Q: The target is a hemerythrin HHE cation binding domain-containing protein from Nannocystis.

Target sequence: MIESAQDPTIYQVIRDQHRAIAEQLDALSREQDVARGQQLFAEVRDALERHARAEEAVFYDIFARGDAEGKALAKDAERDHSQVRQQLAELEAMRADDAEWGAKIEALTRSVTEHVEFEEDKLFAAVEELLDDDQARTLAETFEALQSRVEPEAAA

Starting minibinder: MTAIELVKRIIRRFRRRLPSDPKDREEFDAKLREFLDWLRRNAGSMSFREIMEKLVEFLFEWIFRSR

Predicted structure:
């Protein structure tokens, strides 16, 4: 396996997580066992929430310091996150054998896919105008730390 | 790894990548000293997430400091 000598940028980290989430949603959409479907849903819900929270804390916050166009893009992205959270809550309140489960998984997948395309096309282009690659690598490290399960110990 | 140790690690790597202008590095180090002193006084009442959000705020204040 050949690895890059440099640490990943925030764009690479986000793209990789989008790909992993898409694979989880695909596996979930094909699952027919009720218990397994509910387990896969819990896993994708947790992944989506961790991903969205880190984006809101690091990636979208960049635009708070930008112009009106950038702020509008961030507001659109946060609106997409709210829609996904609402769809996740609806699915969480039902079982995988509910007649509407499949249709709601398809709707969630569509919402996530459209959001991912918007981010990787519009938002990445806008952020790349604001940051150099080394700054993007630092933010990748911060993004991943926000998703870490390492809890703060008592401050020294 | 403590949150403060992680903050210091991320900042150390960021500092290593700064342009080599001595004036910029001196200014960064002064701001960093103030930030770390503030964190030491306040981190005991903060969650991990709150500490990392303050790190993001510090980095962005530096990155976007230009006029």
């Amino acid at each position: 396996m050949i690895e890059s000598a440099q640490d990943p940028t925030i764009y690479q980290v986000i793209r990789d997580q989008h790909r992993a989430i898409a694979e989880q949603l695909d596996a979930l959409s094909r699952e027919q066992d009720v218990a397994r479907g509910q387990q896969l849903f819990a896993e994708v819900r947790d992944a989506l929430e961790r991903h969205a929270r880190a984006e809101e804390a690091v990636f979208y916050d960049i635009f708070a310091r930008g112009d009106a166009e950038g702020k509008a893009l961030a507001k659109d992205a946060e609106r997409d996150h709210s829609q996904v959270r609402q769809q996740l809550a609806e699915l969480e309140a039902m079982r995988a054998d509910d007649a509407e489960w499949g249709a709601k998984i398809e709707a969630l997948t569509r919402s996530v896919t459209e959001h991912v395309e918007f981010e990787e096309d519009k938002l990445f282009a806008a952020v790349e105008e604001l940051l150099d690659d080394d700054q993007a690598r630092t933010l990748a490290e911060t993004f991943e730390a926000l998703q870490s399960r390492v809890e703060p110990e008592a401050a020294a | 790894m403590t949150a403060i140790e992680l903050v210091k690690r991320i900042i150390r790597r960021f500092r290593r990548r700064l342009p080599s202008d001595p004036k910029d590095r001196e200014e960064f180090d002064a701001k960093l000293r103030e930030f770390l002193d503030w964190l030491r006084r306040n981190a005991g009442s903060m969650s991990f997430r709150e500490i990392m959000e303050k790190l993001v705020e510090f980095l962005f204040e530096w990155i976007f400091r230009s006029r």

A: All structures and binding outcomes here are predicted, not measured.

Q: What does Phe64→Trp do in the binder's third helix?

A: Predicted affinity decreases sharply. Phe64 rests against target Arg65 and Leu130, whereas the tryptophan mutant has no reliable placement on the target. The larger double ring probably does not fit there.

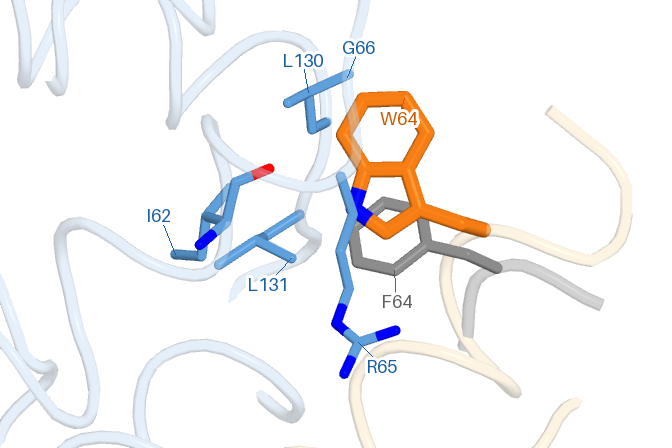
Binder Phe64→Trp, with the old side chain gray, the new one orange, and target residues including Arg65 and Leu130 blue. Here and below, any dashes link polar atoms that lie close in one sampled model; the text follows the consensus of the predictions, so the two can differ.

Q: And its neighbor, Ile63→Phe?

A: This is expected to hurt badly. Ile63 lies against target Leu131 and Gln135, and with phenylalanine the complex becomes uncertain. A rigid ring may be too bulky for a site occupied by a compact, branched side chain.

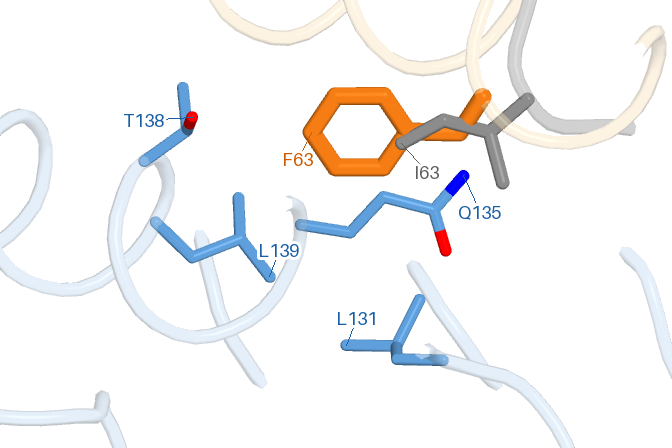
Binder Ile63→Phe beside target Leu131 and Gln135.

Q: How about Phe64→Tyr?

A: The mutant is predicted to bind far more weakly. No dependable arrangement replaces the phenylalanine's contacts with target Arg65 and Leu130. Tyrosine adds only a hydroxyl, so this and tryptophan together suggest little tolerance for extra size or polarity.

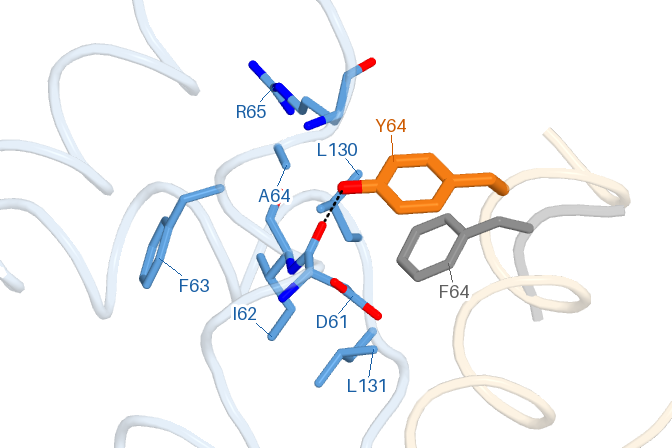
Binder Phe64→Tyr near target Ile62, Arg65 and Leu130.

Q: What about Phe48→Tyr, at the other end of that helix?

A: Predicted affinity increases, and this becomes the working design. The ring still touches target Ala145 and Pro152, adds Glu151, and now hydrogen-bonds to the Ala145 backbone. Here the hydroxyl has a partner, which plausibly explains the gain. The binder's N-terminus also engages the target's tail: binder Ala3 and Ile4 form backbone hydrogen bonds with target Glu153 and Ala154, respectively, and binder Thr2 meets target Ala155.

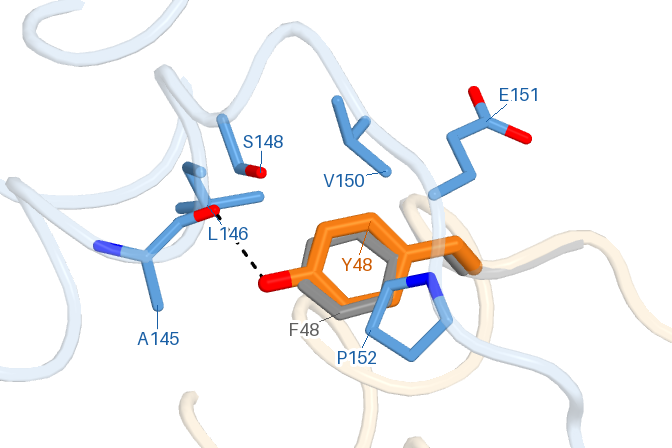
Binder Phe48→Tyr with target Ala145, Glu151 and Pro152.

Q: What happens with Ala3→Ile in the first helix?

A: It is far inferior by the score. Alanine sits against target Ala154 and bonds to the Glu153 backbone, while isoleucine holds no lasting contact. Binder Thr2, Ile4 and Ile51 lose contacts with the tail too. The bulkier side chain may keep the two backbones apart.

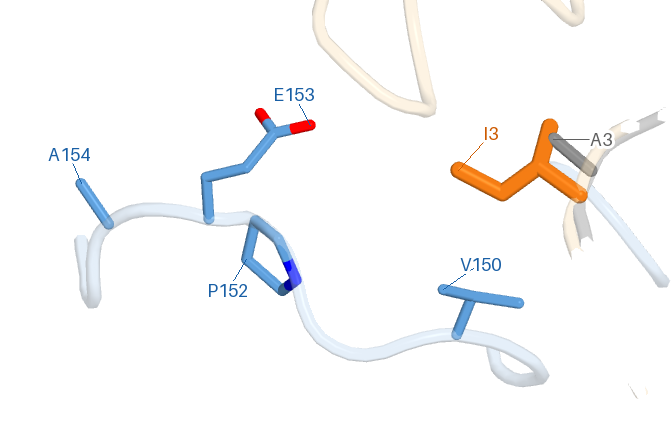
Binder Ala3→Ile beside target Pro152, Glu153 and Ala154.

Q: And Phe60→Leu in the third helix?

A: This is expected to help, and it joins Tyr48 in the working design. Leucine touches the same target residues as phenylalanine: Asp61, Ile62, Arg65 and Leu139. Elsewhere, binder Ile10 and Leu55 reach target Thr142, binder Phe64 takes over from Ile63 against target Leu131, and binder Ile4 loses its backbone bond. A smaller hydrophobic side chain may let the helices settle more snugly.

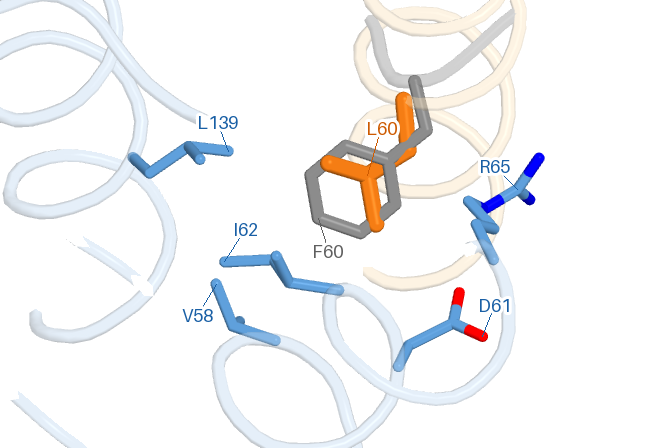
Binder Phe60→Leu among target Asp61, Ile62, Arg65 and Leu139.

Q: What does Arg9→Met do?

A: Predicted affinity is essentially unchanged, so Arg9 stays. Neither side chain at this first-helix position consistently touches the target, which is probably why removing the charge matters little.

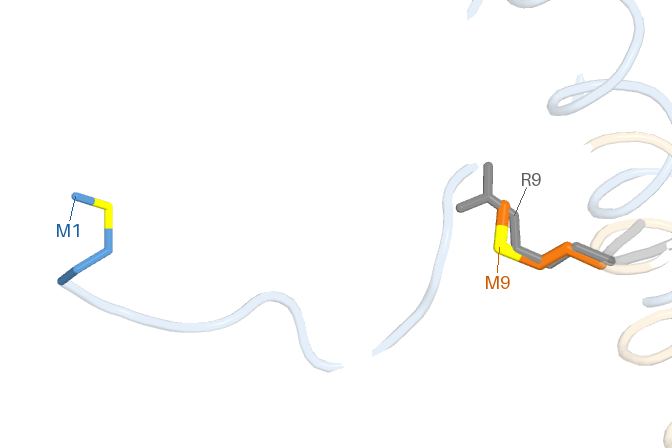
Binder Arg9→Met with target Met1.

Q: And Leu18→Val, in the loop after the first helix?

A: The mutant is predicted to bind more weakly. Neither residue has a persistent target contact, so the contacts do not explain the loss. Valine's branching near the backbone might alter the loop's shape.

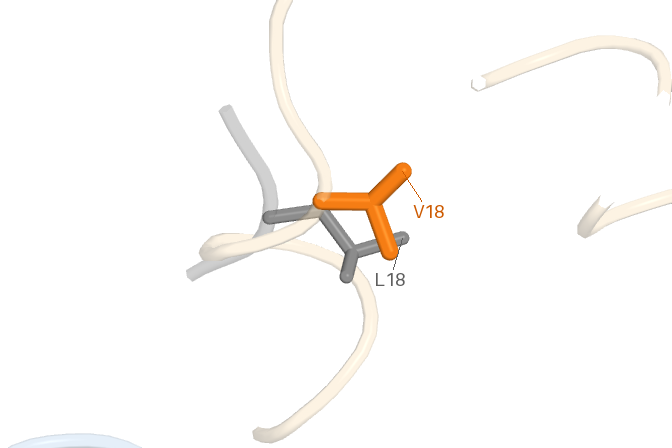
Binder Leu18→Val, with no target residue close enough to draw.

Q: What about Arg9→Trp/Ile10→Ser/Ala43→Phe/Leu60→Glu?

A: Predicted affinity decreases steeply, and no trustworthy complex emerges. In the working design, Ile10 lies against target Glu141 and Thr142, Ala43 only grazes target Ala154, and Arg9 has no regular partner. Glutamate at binder position 60 would put a negative charge beside target Asp61 and the hydrophobic Ile62 and Leu139. That and the smaller, polar Ser10 are plausible causes, but neither is isolated.

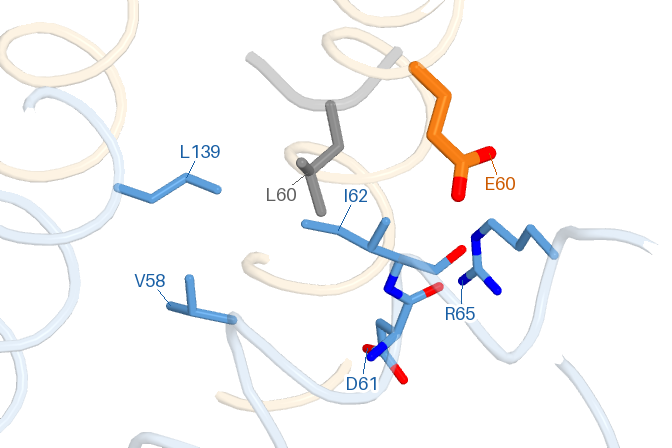
Binder Leu60→Glu among target Asp61, Ile62, Arg65 and Leu139.

Q: How does Arg9→Lys fare?

A: It is about level by the score and is not carried forward. Lysine keeps the charge and likewise finds no stable partner. Binder Phe14 gains contact with target Gln135, and binder Ile63 with target Leu131, without evident benefit.

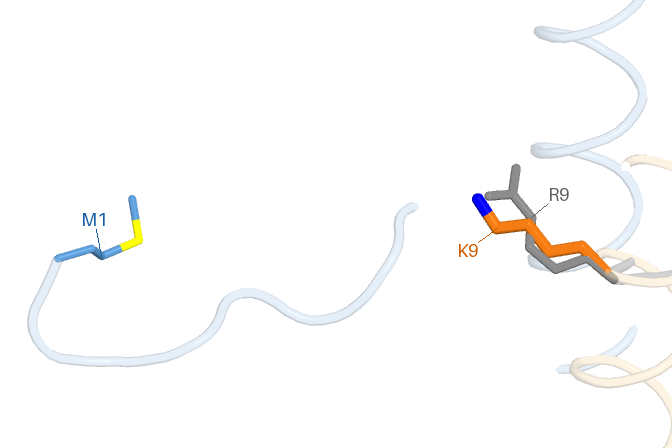
Binder Arg9→Lys with target Met1.

Q: And Arg9→Ile/Pro19→Leu/Asp21→Thr/Ala43→Glu?

A: Together they are expected to hurt greatly. None of these positions holds the target firmly before or after, although Ala43 in the second helix brushes target Ala154. Binder Thr2 and Ala3 lose tail contacts, and binder Arg13 loses its salt bridge to target Asp7. New contacts from binder Leu18 and Met52 do not compensate. Replacing loop residues Pro19 and Asp21 may shift the first helix, but the effects cannot be separated.

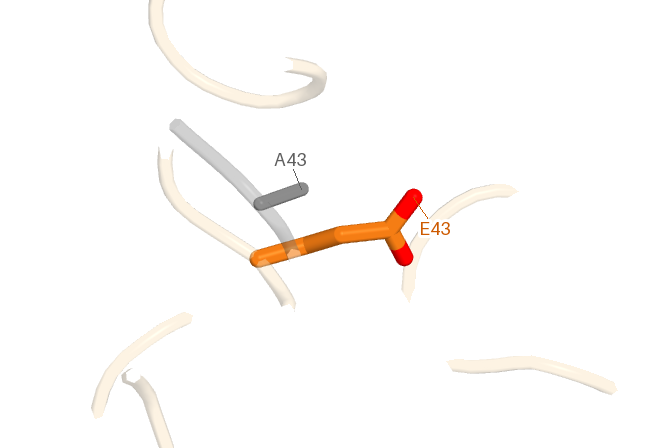
Binder Ala43→Glu, with no target residue near enough to show.

Q: What comes of Arg9→Met/Arg13→Asn/Phe14→Tyr/Arg49→Glu?

A: This mutant is predicted to bind much more weakly. Binder Glu49 turns a like-charge encounter with target Arg53 into a salt bridge, but gives up arginine's hydrogen bonds to the backbone of target Arg53 and Leu146. Binder Tyr14 keeps target Thr138 and adds Gln135. The short, neutral Asn13 loses the salt bridges to target Asp7 and Glu141, and several tail contacts disappear. These losses may outweigh the new charge pair.

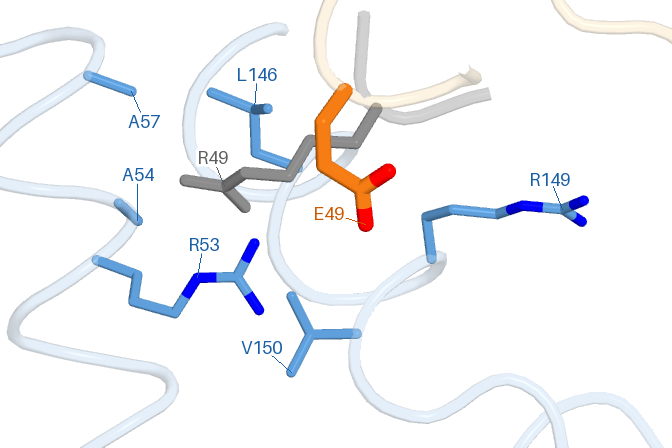
Binder Arg49→Glu near target Arg53, Leu146 and Arg149.

Q: And Ile4→Val/Arg9→Asn/Ala43→Gly/Glu61→Thr?

A: It is inferior by the score. Binder position 4 shifts its faint contact from target Ala154 to Ala156, Gly43 no longer brushes the tail, and Asn9 remains unengaged. Binder Thr61 skims target Arg65 as glutamate does, and binder Met52 gains target Ala145. These small changes leave the result unexplained, though all four new residues generally favor helices less.

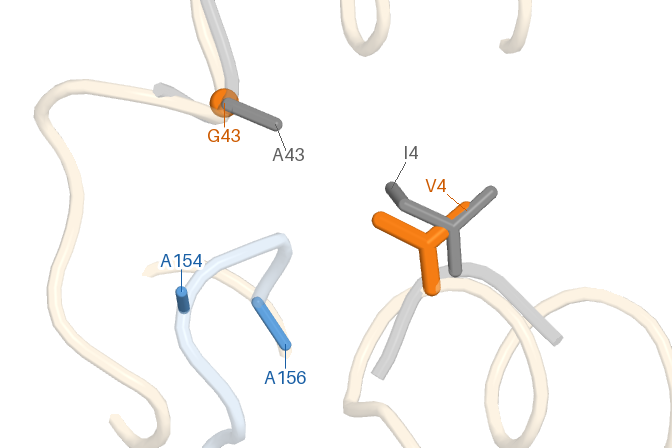
Binder Ile4→Val/Ala43→Gly with target Ala154 and Ala156.

Q: What does Ile63→Lys do?

A: Predicted affinity decreases greatly. Isoleucine leans on target Gln135 in the working design, and the lysine mutant cannot be placed with confidence. Taken with phenylalanine, this suggests that the site needs both a nonpolar surface and a compact shape.

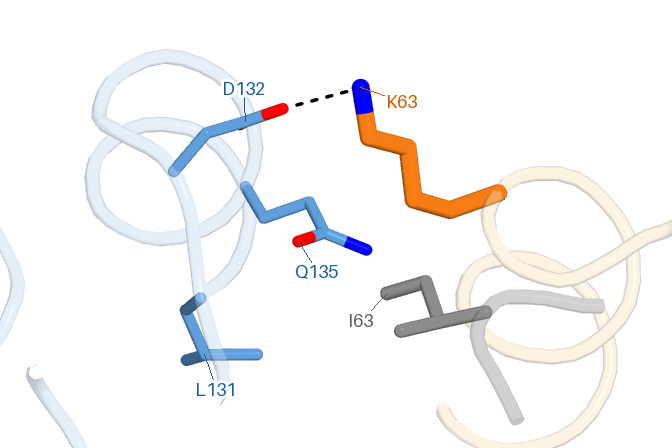
Binder Ile63→Lys beside target Leu131, Asp132 and Gln135.

Q: How about Arg49→Asp/Ile51→Phe/Glu53→Met/Arg67→Lys?

A: The combination is far inferior by the score. Binder Asp49 lacks arginine's hydrogen bonds and only skims target Leu146 and Arg149. Binder Phe51 loses target Ala154, and Lys67 loses a marginal contact with target Leu130, although binder Met53 settles against target Ala57. Binder Thr2, Ala3 and Ile10 also shed contacts. Both mutants with an acid at position 49 fare poorly, but each carries other substitutions that could be responsible.

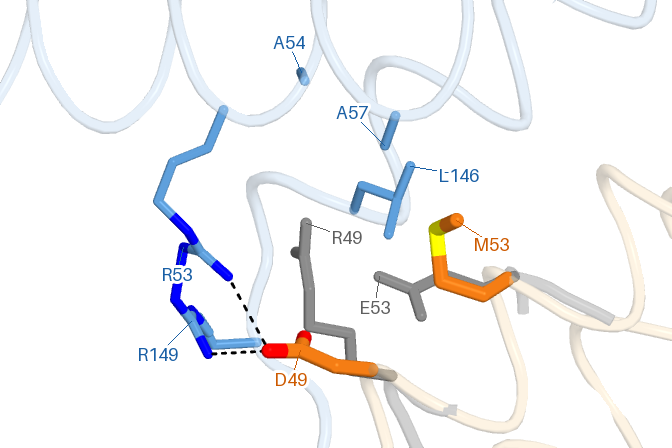
Binder Arg49→Asp/Glu53→Met near target Arg53, Ala57, Leu146 and Arg149.

Q: And Ile10→Leu in the first helix?

A: This is expected to hurt considerably. Isoleucine touches target Glu141 and Thr142, whereas leucine retains only Glu141, and binder Phe64 loses target Leu131. The two side chains match in size and are both hydrophobic, so the position of the branch probably matters.

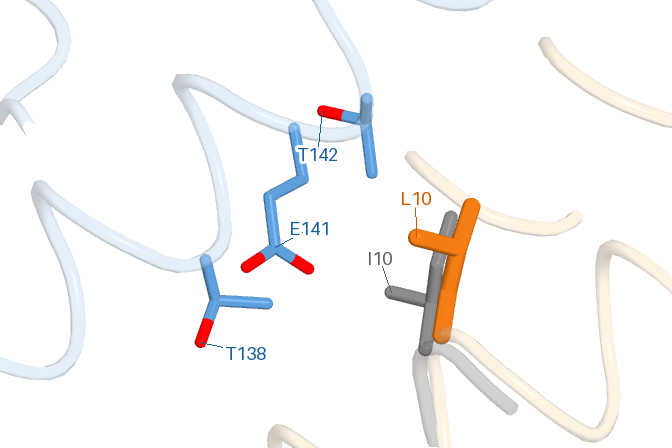
Binder Ile10→Leu against target Thr138, Glu141 and Thr142.

Q: What about Ile10→Asn/Arg17→His/Glu61→Asn/Ile63→Val?

A: The mutant is predicted to bind far more weakly, with no convincing bound arrangement. Binder Arg17 normally forms a salt bridge with target Asp7, touches Asp134 and hydrogen-bonds to Thr138, which the shorter, mostly neutral histidine is unlikely to reproduce. Both isoleucines also occupy sensitive positions, while binder Glu61 only grazes target Arg65. No single substitution can be blamed.

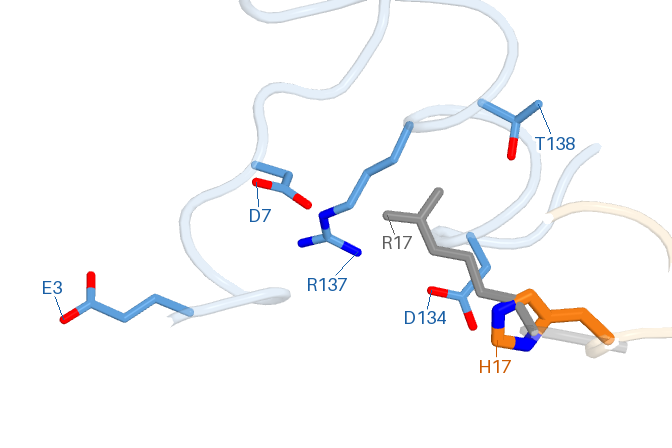
Binder Arg17→His near target Asp7, Asp134 and Thr138.

Q: And Ser20→Lys/Met52→Ile/Glu53→Leu/Glu61→Asp?

A: Predicted affinity increases, and all four enter the working design. Binder Ile52 keeps target Leu146 and adds Ala145. Binder Leu53 rests on target Leu146, which glutamate hardly reaches, and binder Asp61 turns a glancing contact with target Arg65 into a salt bridge. Loop position 20 remains unengaged. Binder Ile63 regains target Leu131, while binder Thr2 loses target Ala155. Better hydrophobic coverage and the charge pair plausibly contribute, but their shares are unknown.

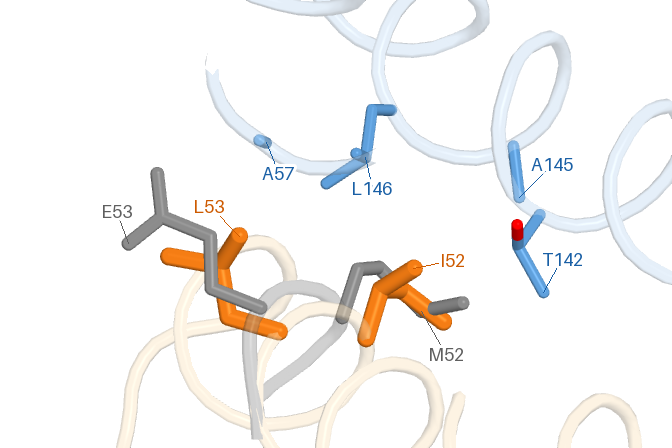
Binder Met52→Ile/Glu53→Leu beside target Ala57, Ala145 and Leu146.

Q: Which design is best overall?

A: The one carrying Ser20→Lys/Phe48→Tyr/Met52→Ile/Glu53→Leu/Phe60→Leu/Glu61→Asp. It is predicted to bind far more tightly than the start, with a confidently modelled interface.

Its sequence: MTAIELVKRIIRRFRRRLPKDPKDREEFDAKLREFLDWLRRNAGSMSYREIILKLVEFLLDWIFRSR

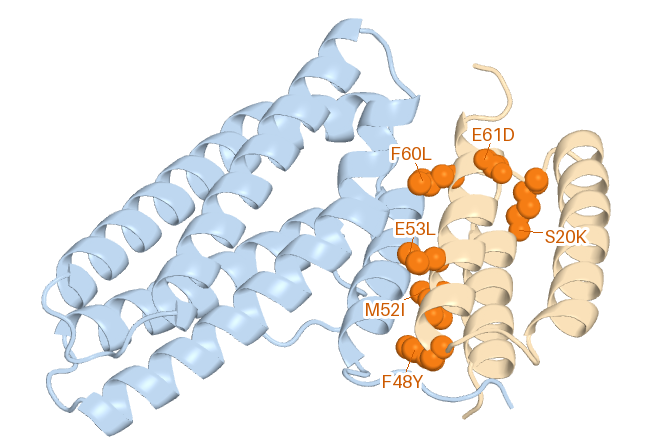
The whole final complex, with the target pale blue, the binder pale orange, and side chains that differ from the start as orange spheres.

Q: What does this target want from a binder?

A: The predictions favor a closely fitted hydrophobic face on the binder's third helix. Binder Ile52, Leu53, Leu55, Val56 and Leu59 cover target Val58, Thr138, Thr142, Ala145 and Leu146. Further along the binder, leucine is preferred to phenylalanine at 60, compact isoleucine suits 63, and phenylalanine suits 64. Polar groups appear useful where they have partners: binder Tyr48 bonds to target Ser148 and the Ala145 backbone, and binder Asp61 pairs with target Arg65.

On the first helix, they favor Ile10 against target Glu141 and Thr142, arginines at 13 and 17 facing target Asp7 and Glu141, and a small residue at 3. Binder position 9 tolerates methionine or lysine.

They disfavor larger or more polar rings at binder position 64, a ring or a positive charge at 63, isoleucine at 3, and even the conservative Ile10→Leu and Leu18→Val. Acids at 49 and 60 also look risky, though that evidence comes only from combined substitutions.